Designing a minibinder for a Marinifilaceae DUF4406 domain-containing protein

Target sequence: MKAKCYLSGPVSGRPSDMNAAQFAAAAIMAKDAFDVVNPTANISPDEEWAPAMIQCLQDLMGCEAILLLPGWIDSAGAKIERDFAERIGMRILKYEDLNPYLNECECDETLVYSGDYEACVMCGKVRKIETSKKAV

Starting binder sequence: REREREREREREREREFLLILKEILLEYLEDVLSSSEKLSEDEIQELYNTAEEKLSEIIDSESPSFWKEMGKALQKVIKEAQ

This is the structural model for those sequences.
Amino acid sequence: MKAKCYLSGPVSGRPSDMNAAQFAAAAIMAKDAFDVVNPTANISPDEEWAPAMIQCLQDLMGCEAILLLPGWIDSAGAKIERDFAERIGMRILKYEDLNPYLNECECDETLVYSGDYEACVMCGKVRKIETSKKAV
Amino acid sequence: REREREREREREREREFLLILKEILLEYLEDVLSSSEKLSEDEIQELYNTAEEKLSEIIDSESPSFWKEMGKALQKVIKEAQ
Repeated sequence: MKAKCYLSGPVSGRPSDMNAAQFAAAAIMAKDAFDVVNPTANISPDEEWAPAMIQCLQDLMGCEAILLLPGWIDSAGAKIERDFAERIGMRILKYEDLNPYLNECECDETLVYSGDYEACVMCGKVRKIETSKKAV
Repeated sequence: REREREREREREREREFLLILKEILLEYLEDVLSSSEKLSEDEIQELYNTAEEKLSEIIDSESPSFWKEMGKALQKVIKEAQ
């Protein structure tokens, strides 16, 4: 029985497809070790910030670990989630805990796509796809 | 009895988590209120105290709907800061 791991990262102030790609890539990276909880999969885009945040915290309370995605430090919601996880003694993981070689990643293996964005499973980086690069 | 003892432990742990969550949410609210350009220090203190009382009442009620109530209470304070 795999431990439940909650994905925590930036959502507000970024395009939704960028968030979807990043969280999906992280879910793929973590699924070998954990039963992954991806909060972005269940939140209506029409939900106000506080009710959405409370739903995320409820989901987090059911987990045994939290994975902090690249960019979490700039997210108010992710910082709240990390502070809560720390105070209740949850395992706190960063991407380098799952891939110690992420600084050597060339983003040439497994990519996840959403809209105009791609995310690398191995390092968690997300970037916008340039349409001119796909002319051929 | 084993099941009954386990449920008592679960309730105690859940309440501990909810009290921690209340403190974190109040820290967040203090930051939001203090960053408002339209609230006076007296207004900020009143909103913070009201939020603290409301969150405590929700947690003490042990209502099955307390998650929804917490979300509504938090959103109301955030809107007043904007």

All structures and outcomes here come from computer prediction, and real binding may differ.

1. What happens with leucine in place of the binder's Ile24 and glutamine in place of its Trp67? Ile24, in helix 1, rests against the target's Asp83, Phe84 and Arg87, while Trp67, in helix 3, covers Ile54, Gln58 and Met61. Predicted binding is weaker, so the starting design remains the running best. Gln67 gains a hydrogen bond to the target's Gln55 but leaves Met61, Leu24 leaves Arg87, and neighbouring helix 1 residues lose nonpolar contacts. The new bond probably cannot repay the lost packing.

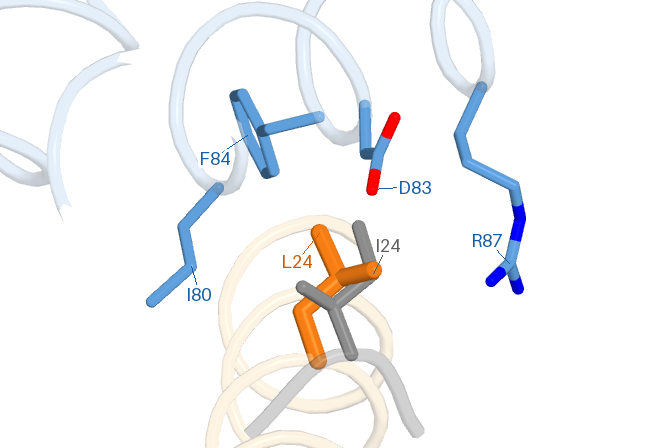
Leucine in place of Ile24 beside the target's Ile80, Asp83, Phe84 and Arg87, with the old side chain gray, the new one orange and target residues blue. Only one of the repeated predictions is pictured each time, with dashes for its possible hydrogen bonds; only those that persist from model to model count as bonds in the text.

2. How does the binder fare with valine in place of Ile24 and asparagine in place of Gln75? Ile24 has the contacts just described; Gln75, in helix 3, touches the target's Glu48, Ala50 and Pro51 and hydrogen-bonds to the Ala50 backbone. The pair is expected to enhance affinity, and this variant becomes the running best. Val24 keeps isoleucine's partners, while Asn75 moves its hydrogen bond to Glu48. Shorter side chains may fit more comfortably, though either substitution could account for the gain.

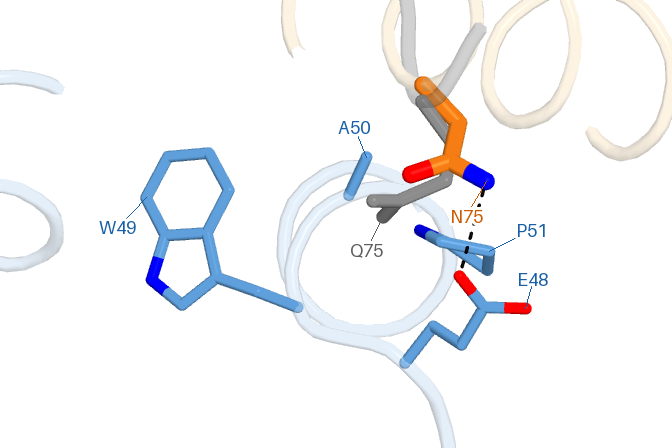
Asparagine in place of Gln75, with the target's Glu48, Trp49, Ala50 and Pro51.

3. What comes of phenylalanine in place of both Leu25 and Lys79? The binder's Leu25 meets the target's Ile54, and its Lys79 only grazes Glu48. The variant is predicted to be severely damaging and is set aside. It has no reliable docked position, so new contacts cannot be read. A rigid ring at 25 may crowd the interface, and one at 79 removes a positive charge near an acidic residue.

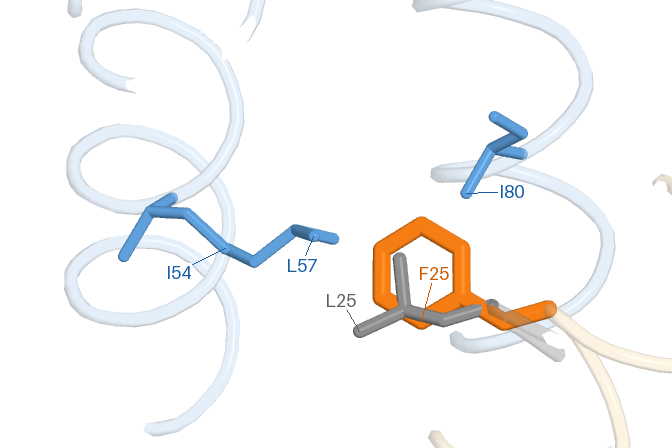
Phenylalanine in place of Leu25, near the target's Ile54, Leu57 and Ile80.

4. What about methionine in place of Leu18 and valine in place of Ile20? In helix 1, Leu18 touches the target's Met61, and Ile20 sits against Phe84, Arg87 and Ile88. These substitutions are expected to reduce affinity and are not kept. Both new residues retain the old partners, while elsewhere Val24 gains the target's Ile80 and Leu25 loses Ile54. The helix may shift a little, but the contacts offer no clear explanation.

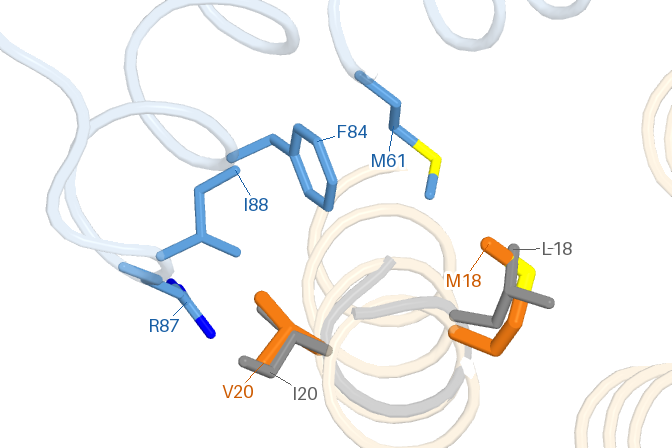
Valine in place of Ile20 and methionine in place of Leu18, with the target's Met61, Phe84, Arg87 and Ile88.

5. How does the design respond to phenylalanine in place of Leu18 and aspartate in place of Leu74? Leu18 contacts the target's Met61, and Leu74, in helix 3, lies on Ala50 and Ile54. Predicted binding is far weaker, and the running best stands. The binder's placement becomes uncertain. Aspartate is the likelier cause, since burying a charge against nonpolar side chains strips away its water without supplying a partner.

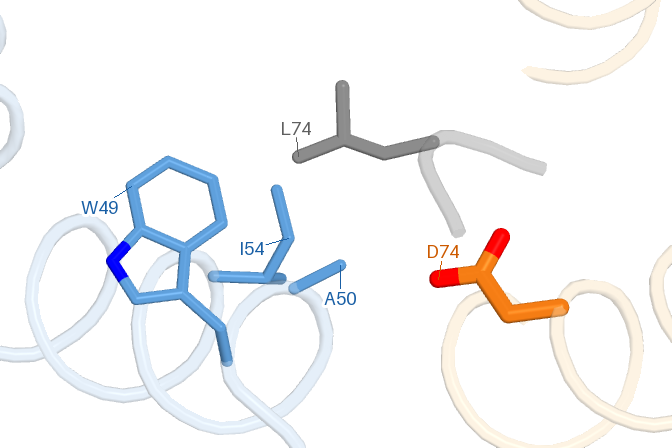
Aspartate in place of Leu74, overlaid on the earlier design's pose, with the target's Trp49, Ala50 and Ile54.

6. What follows from tyrosine in place of Leu18 and glycine in place of Leu21? Leu18 borders the target's Met61, while Leu21, a helical turn along, nestles against Leu57 and Phe84. A large drop in affinity is expected, so neither substitution is carried forward. No dependable arrangement of the two proteins emerges. Glycine plausibly does most of the harm, because it removes a nonpolar side chain and tends to destabilize helices.

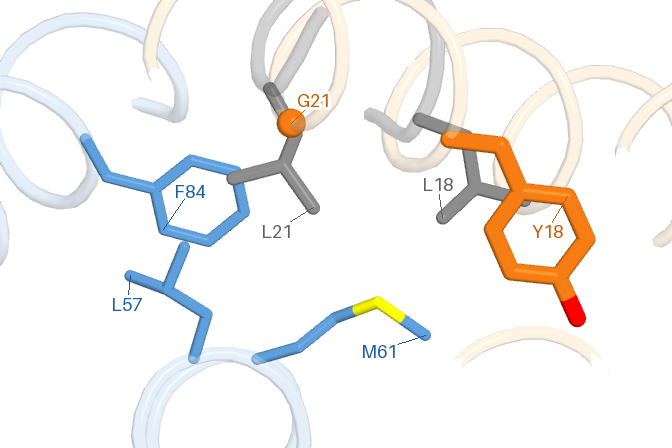
Glycine in place of Leu21 and tyrosine in place of Leu18, with the target's Leu57, Met61 and Phe84.

7. What is the effect of valine in place of Leu25 and phenylalanine in place of Ile78? Leu25 reaches the target's Ile54, and Ile78, in helix 3, leans on Trp49. This combination is predicted to be highly damaging and is dropped. Val25 leaves Ile54 and only brushes Leu57. Phe78 touches both Trp49 and Ala50, but the binder's Leu74 loses Ala50. Valine may be too short and the ring may displace its neighbour, despite some contacts gained elsewhere.

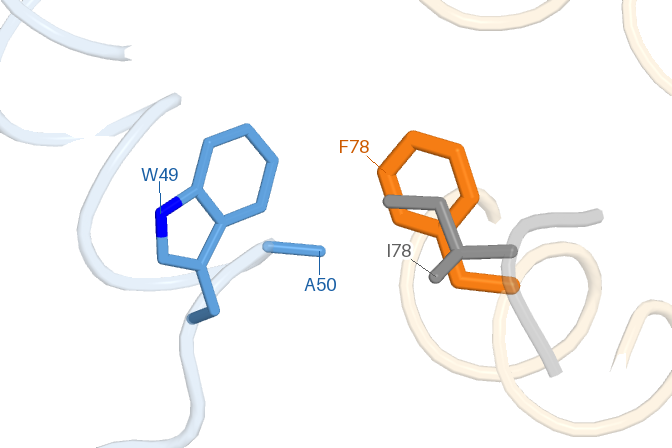
Phenylalanine in place of Ile78, beside the target's Trp49 and Ala50.

8. What do phenylalanine in place of Leu21 and tyrosine in place of Glu23 do? Leu21 fits against the target's Leu57 and Phe84, and Glu23 forms a salt bridge with Arg87. The pair is expected to reduce affinity sharply, leaving the running best as it is. The complex cannot be modelled with confidence. The ring at 21 may be too bulky, and tyrosine cannot replace glutamate's charge pairing.

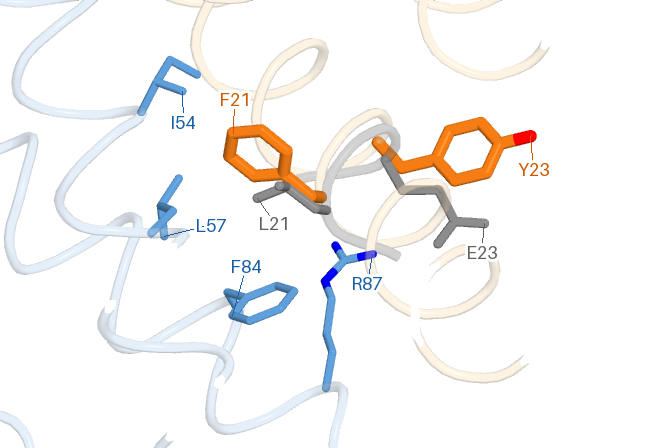
Phenylalanine in place of Leu21 and tyrosine in place of Glu23, with the target's Ile54, Leu57, Phe84 and Arg87.

9. How does a variant with leucine in place of Tyr28 and asparagine in place of Lys79 compare? Tyr28, in helix 1, lies against the target's Trp49 and Ile80; the binder's Lys79 skims Glu48. Predicted binding is much weaker, and the variant is discarded. Both replacements keep the same partners, though the binder's Leu74 loses Ala50. Such modest differences hardly explain the size of the drop, but leucine may cover Trp49 less well than a flat ring.

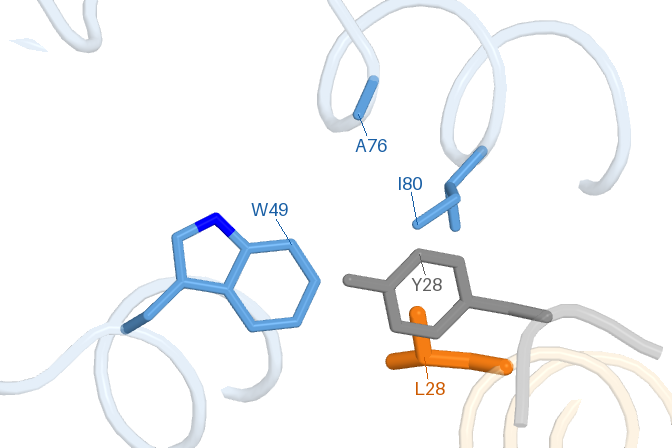
Leucine in place of Tyr28, with the target's Trp49, Ala76 and Ile80.

10. What results from alanine in place of Ile20 and methionine in place of Tyr28? Ile20 contacts the target's Phe84, Arg87 and Ile88, and Tyr28 contacts Trp49 and Ile80. Together the substitutions are predicted to be very damaging, and neither is retained. The prediction finds no trustworthy binding position. Losing bulk at 20 and a rigid ring at 28 probably loosens helix 1 at separate points.

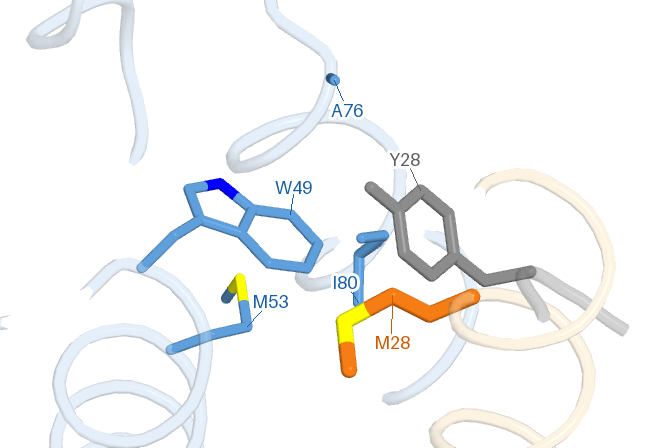
Methionine in place of Tyr28, with the target's Trp49, Met53, Ala76 and Ile80.

11. What happens with phenylalanine in place of Leu74 and alanine in place of the binder's Glu80? Leu74 touches the target's Ala50 and Ile54, whereas Glu80 has no lasting contact with the target. The variant is predicted to be advantageous and becomes the running best. Phe74 keeps leucine's partners and extends to Trp49 and Met53, while the binder's Ile78 gains Ala50 and its Met70 draws back from Ile54. The ring probably fills this nonpolar patch better, although Ala80, still away from the target, could help by stabilizing the helix.

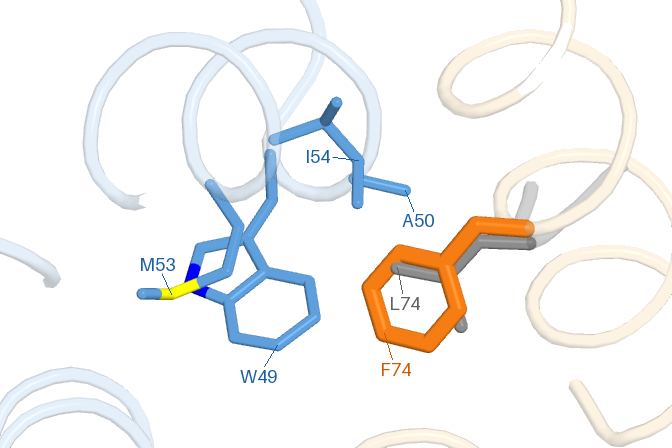
Phenylalanine in place of Leu74, with the target's Trp49, Ala50, Met53 and Ile54.

12. What about phenylalanine in place of Leu18 together with isoleucine in place of Phe74? Leu18 touches the target's Met61, and Phe74 spans Trp49, Ala50, Met53 and Ile54. Predicted binding is weaker, so the running best holds. Phe18 still meets Met61, but Ile74 retains only Ala50. The reduced coverage at 74 is the likely cause, which supports a role for the ring there.

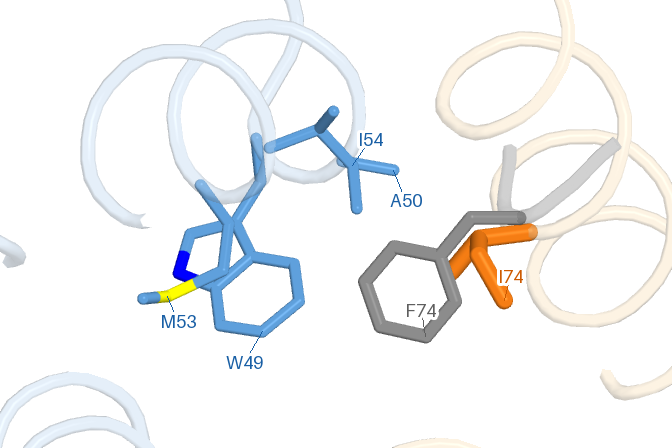
Isoleucine in place of Phe74, with the target's Trp49, Ala50, Met53 and Ile54.

13. How do isoleucine in place of Leu25 and histidine in place of Phe74 fare? Both original residues contact the target's Ile54, and Phe74 also reaches Trp49, Ala50 and Met53. They are expected to reduce affinity greatly and are rejected. Where this binder would sit is unclear. Histidine's ring may be too polar for the patch, and isoleucine, branching nearer the backbone, may not reproduce leucine's fit.

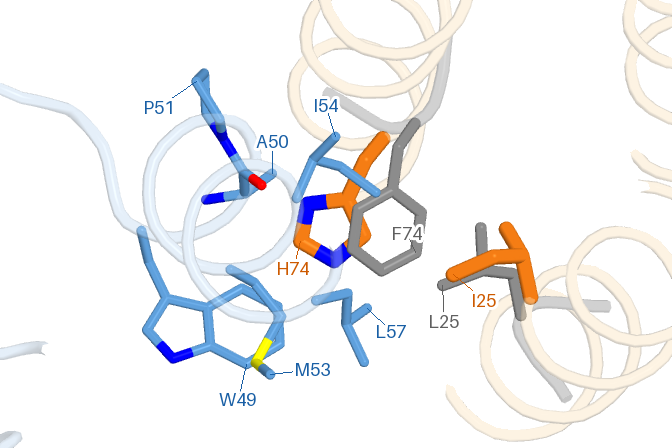
Histidine in place of Phe74 and isoleucine in place of Leu25, overlaid on the earlier design's pose, near the target's Trp49, Ala50, Met53 and Ile54.

14. What comes of alanine in place of Gly71 and aspartate in place of Asn75? In helix 3, Gly71 lightly touches the target's Pro51 and Ile54, while Asn75 hydrogen-bonds to Glu48 and rests on Ala50 and Pro51. The pair is predicted to be tolerated, with no clear gain, and the running best is kept. Ala71 makes firmer contact with Pro51 and Ile54, whereas Asp75 trades the hydrogen bond for a negative charge close to Glu48. Better packing and repulsion may cancel, or both may matter little.

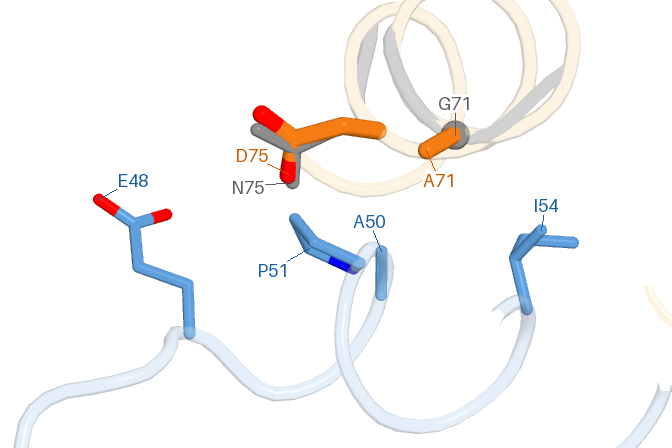
Aspartate in place of Asn75 and alanine in place of Gly71, with the target's Glu48, Ala50, Pro51 and Ile54.

15. What is the effect of arginine in place of Phe17 and phenylalanine in place of Met70? Phe17, in helix 1, lies against the target's Met61 and Ile88, and Met70, in helix 3, just reaches Ile54. Predicted binding falls steeply, and the variant is not adopted. Arg17 hydrogen-bonds to the Met61 backbone and still touches Ile88, and Phe70 settles on Ile54, but the binder's Trp67 loses Met61 and its Ile78 loses Ala50. Poorer nonpolar coverage of Met61 may outweigh the new bond.

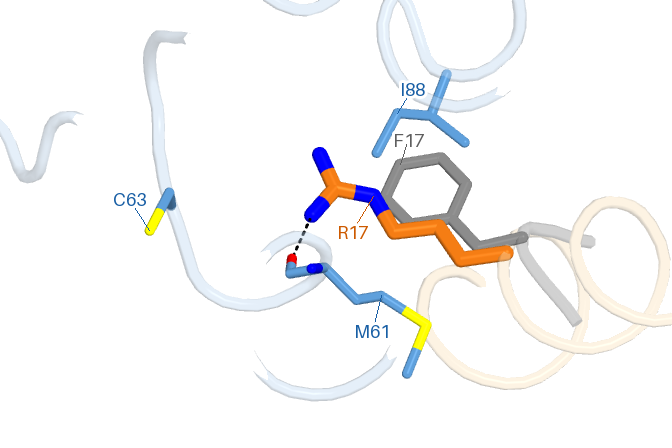
Arginine in place of Phe17, with the target's Met61, Cys63 and Ile88.

16. How does the design respond to arginine in place of Tyr28 and leucine in place of Ile78? Both original residues touch the target's Trp49, with Tyr28 also on Ile80 and Ile78 on Ala50. The substitutions are predicted to be strongly damaging and are left behind. No well-defined complex results. A flexible, charged arginine seems a poor match for this nonpolar surface, though the altered shape at 78 may contribute.

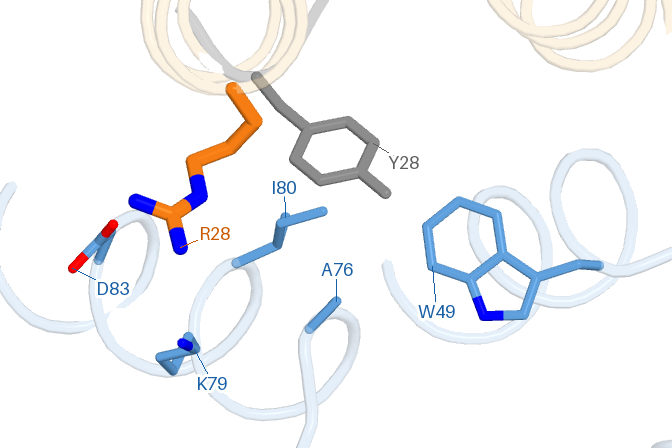
Arginine in place of Tyr28, with the target's Trp49, Ala76, Lys79, Ile80 and Asp83.

17. What follows from tryptophan in place of Ile20 and leucine in place of Tyr28? Ile20 adjoins the target's Phe84, Arg87 and Ile88, and Tyr28 adjoins Trp49 and Ile80. Affinity is expected to be much lower, so the running best stays. The binder cannot be positioned reliably. Tryptophan may be oversized, but Leu28 also accompanied a large predicted loss in variant 9, so the missing tyrosine could be enough.

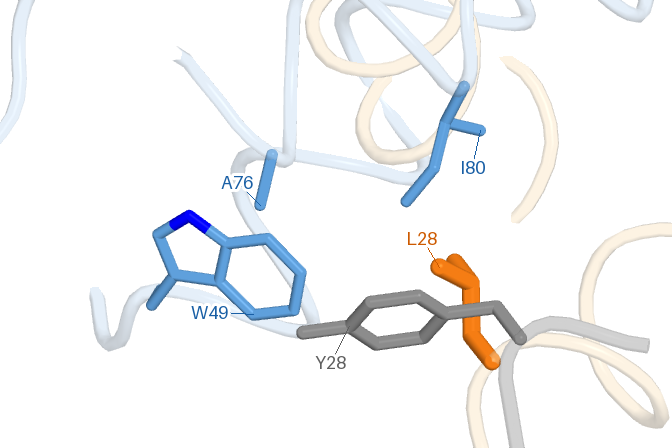
Leucine in place of Tyr28, overlaid on the earlier design's pose, with the target's Trp49, Ala76 and Ile80.

18. What do tyrosine in place of Leu21 and phenylalanine in place of Leu25 do? These leucines lie a turn apart, Leu21 against the target's Leu57 and Phe84, and Leu25 against Ile54. The variant is expected to reduce affinity severely and is not pursued. Its modelled docking is too uncertain to interpret. As in variants 3 and 8, rings may overfill space that suits leucine.

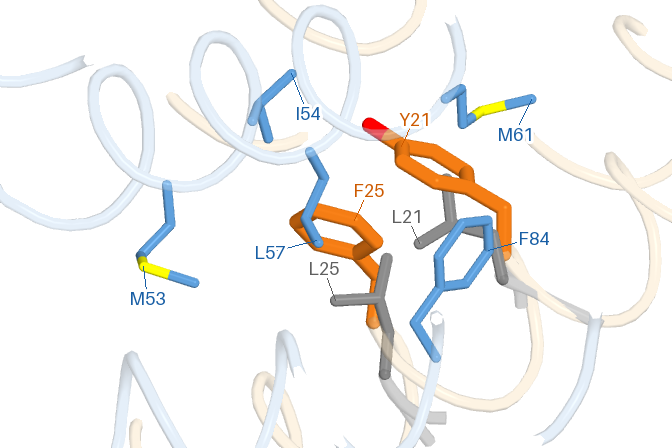
Tyrosine in place of Leu21 and phenylalanine in place of Leu25, with the target's Met53, Ile54, Leu57, Met61 and Phe84.

19. What happens with arginine in place of Glu14 and phenylalanine in place of Leu18? Glu14 has only glancing contact with the target's Met61, while Leu18 sits against it. Predicted binding is essentially unchanged, and the running best is retained. Each replacement meets Met61 much as before, and the binder's Trp67 gains the target's Leu57. Phe18 thus appears acceptable, suggesting that position 74 drove the losses in variants 5 and 12.

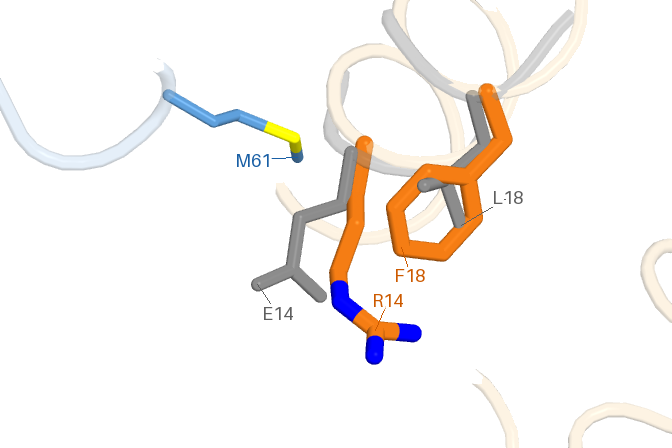
Phenylalanine in place of Leu18 and arginine in place of Glu14, beside the target's Met61.

The best design overall is variant 11, which carries Val24, Phe74, Asn75 and Ala80. Its interface is modelled with confidence, and its predicted binding is far stronger than that of the starting design.

Final binder sequence: REREREREREREREREFLLILKEVLLEYLEDVLSSSEKLSEDEIQELYNTAEEKLSEIIDSESPSFWKEMGKAFNKVIKAAQ

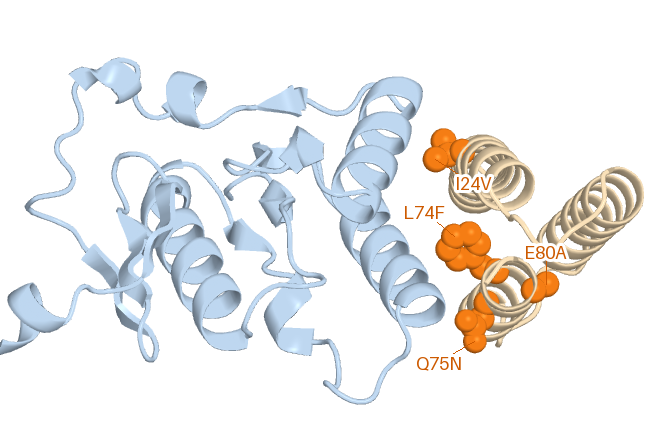
The whole final complex, with the target pale blue, the binder pale orange and side chains that differ from the start as orange spheres.

For this target, the predictions favor a largely nonpolar face formed by binder helices 1 and 3, though paired substitutions leave individual contributions uncertain. Aromatic side chains suit position 74, over the target's Trp49, Ala50, Met53 and Ile54; position 28, against Trp49 and Ile80; and positions 17 and 67, around Met61. Aliphatic side chains suit the spaces between: leucine at 21 and 25 against the target's Leu57 and Ile54, isoleucine at 20 and valine at 24 beside Phe84, and isoleucine at 78 on Trp49.

Around that core, the predictions favor polar partners. The binder's Glu23 and Glu27 form salt bridges with the target's Arg87, although Glu27 also lies near the like-charged Asp83. The binder's Asn75 hydrogen-bonds to the target's Glu48, with which its Lys79 forms a salt bridge in the final model. Binder positions 14, 18, 71 and 75 appear to allow some variation. The predictions argue against charged or polar residues at 17, 67 and 74, rings or smaller side chains at 21 and 25, and giving up the tyrosine at 28.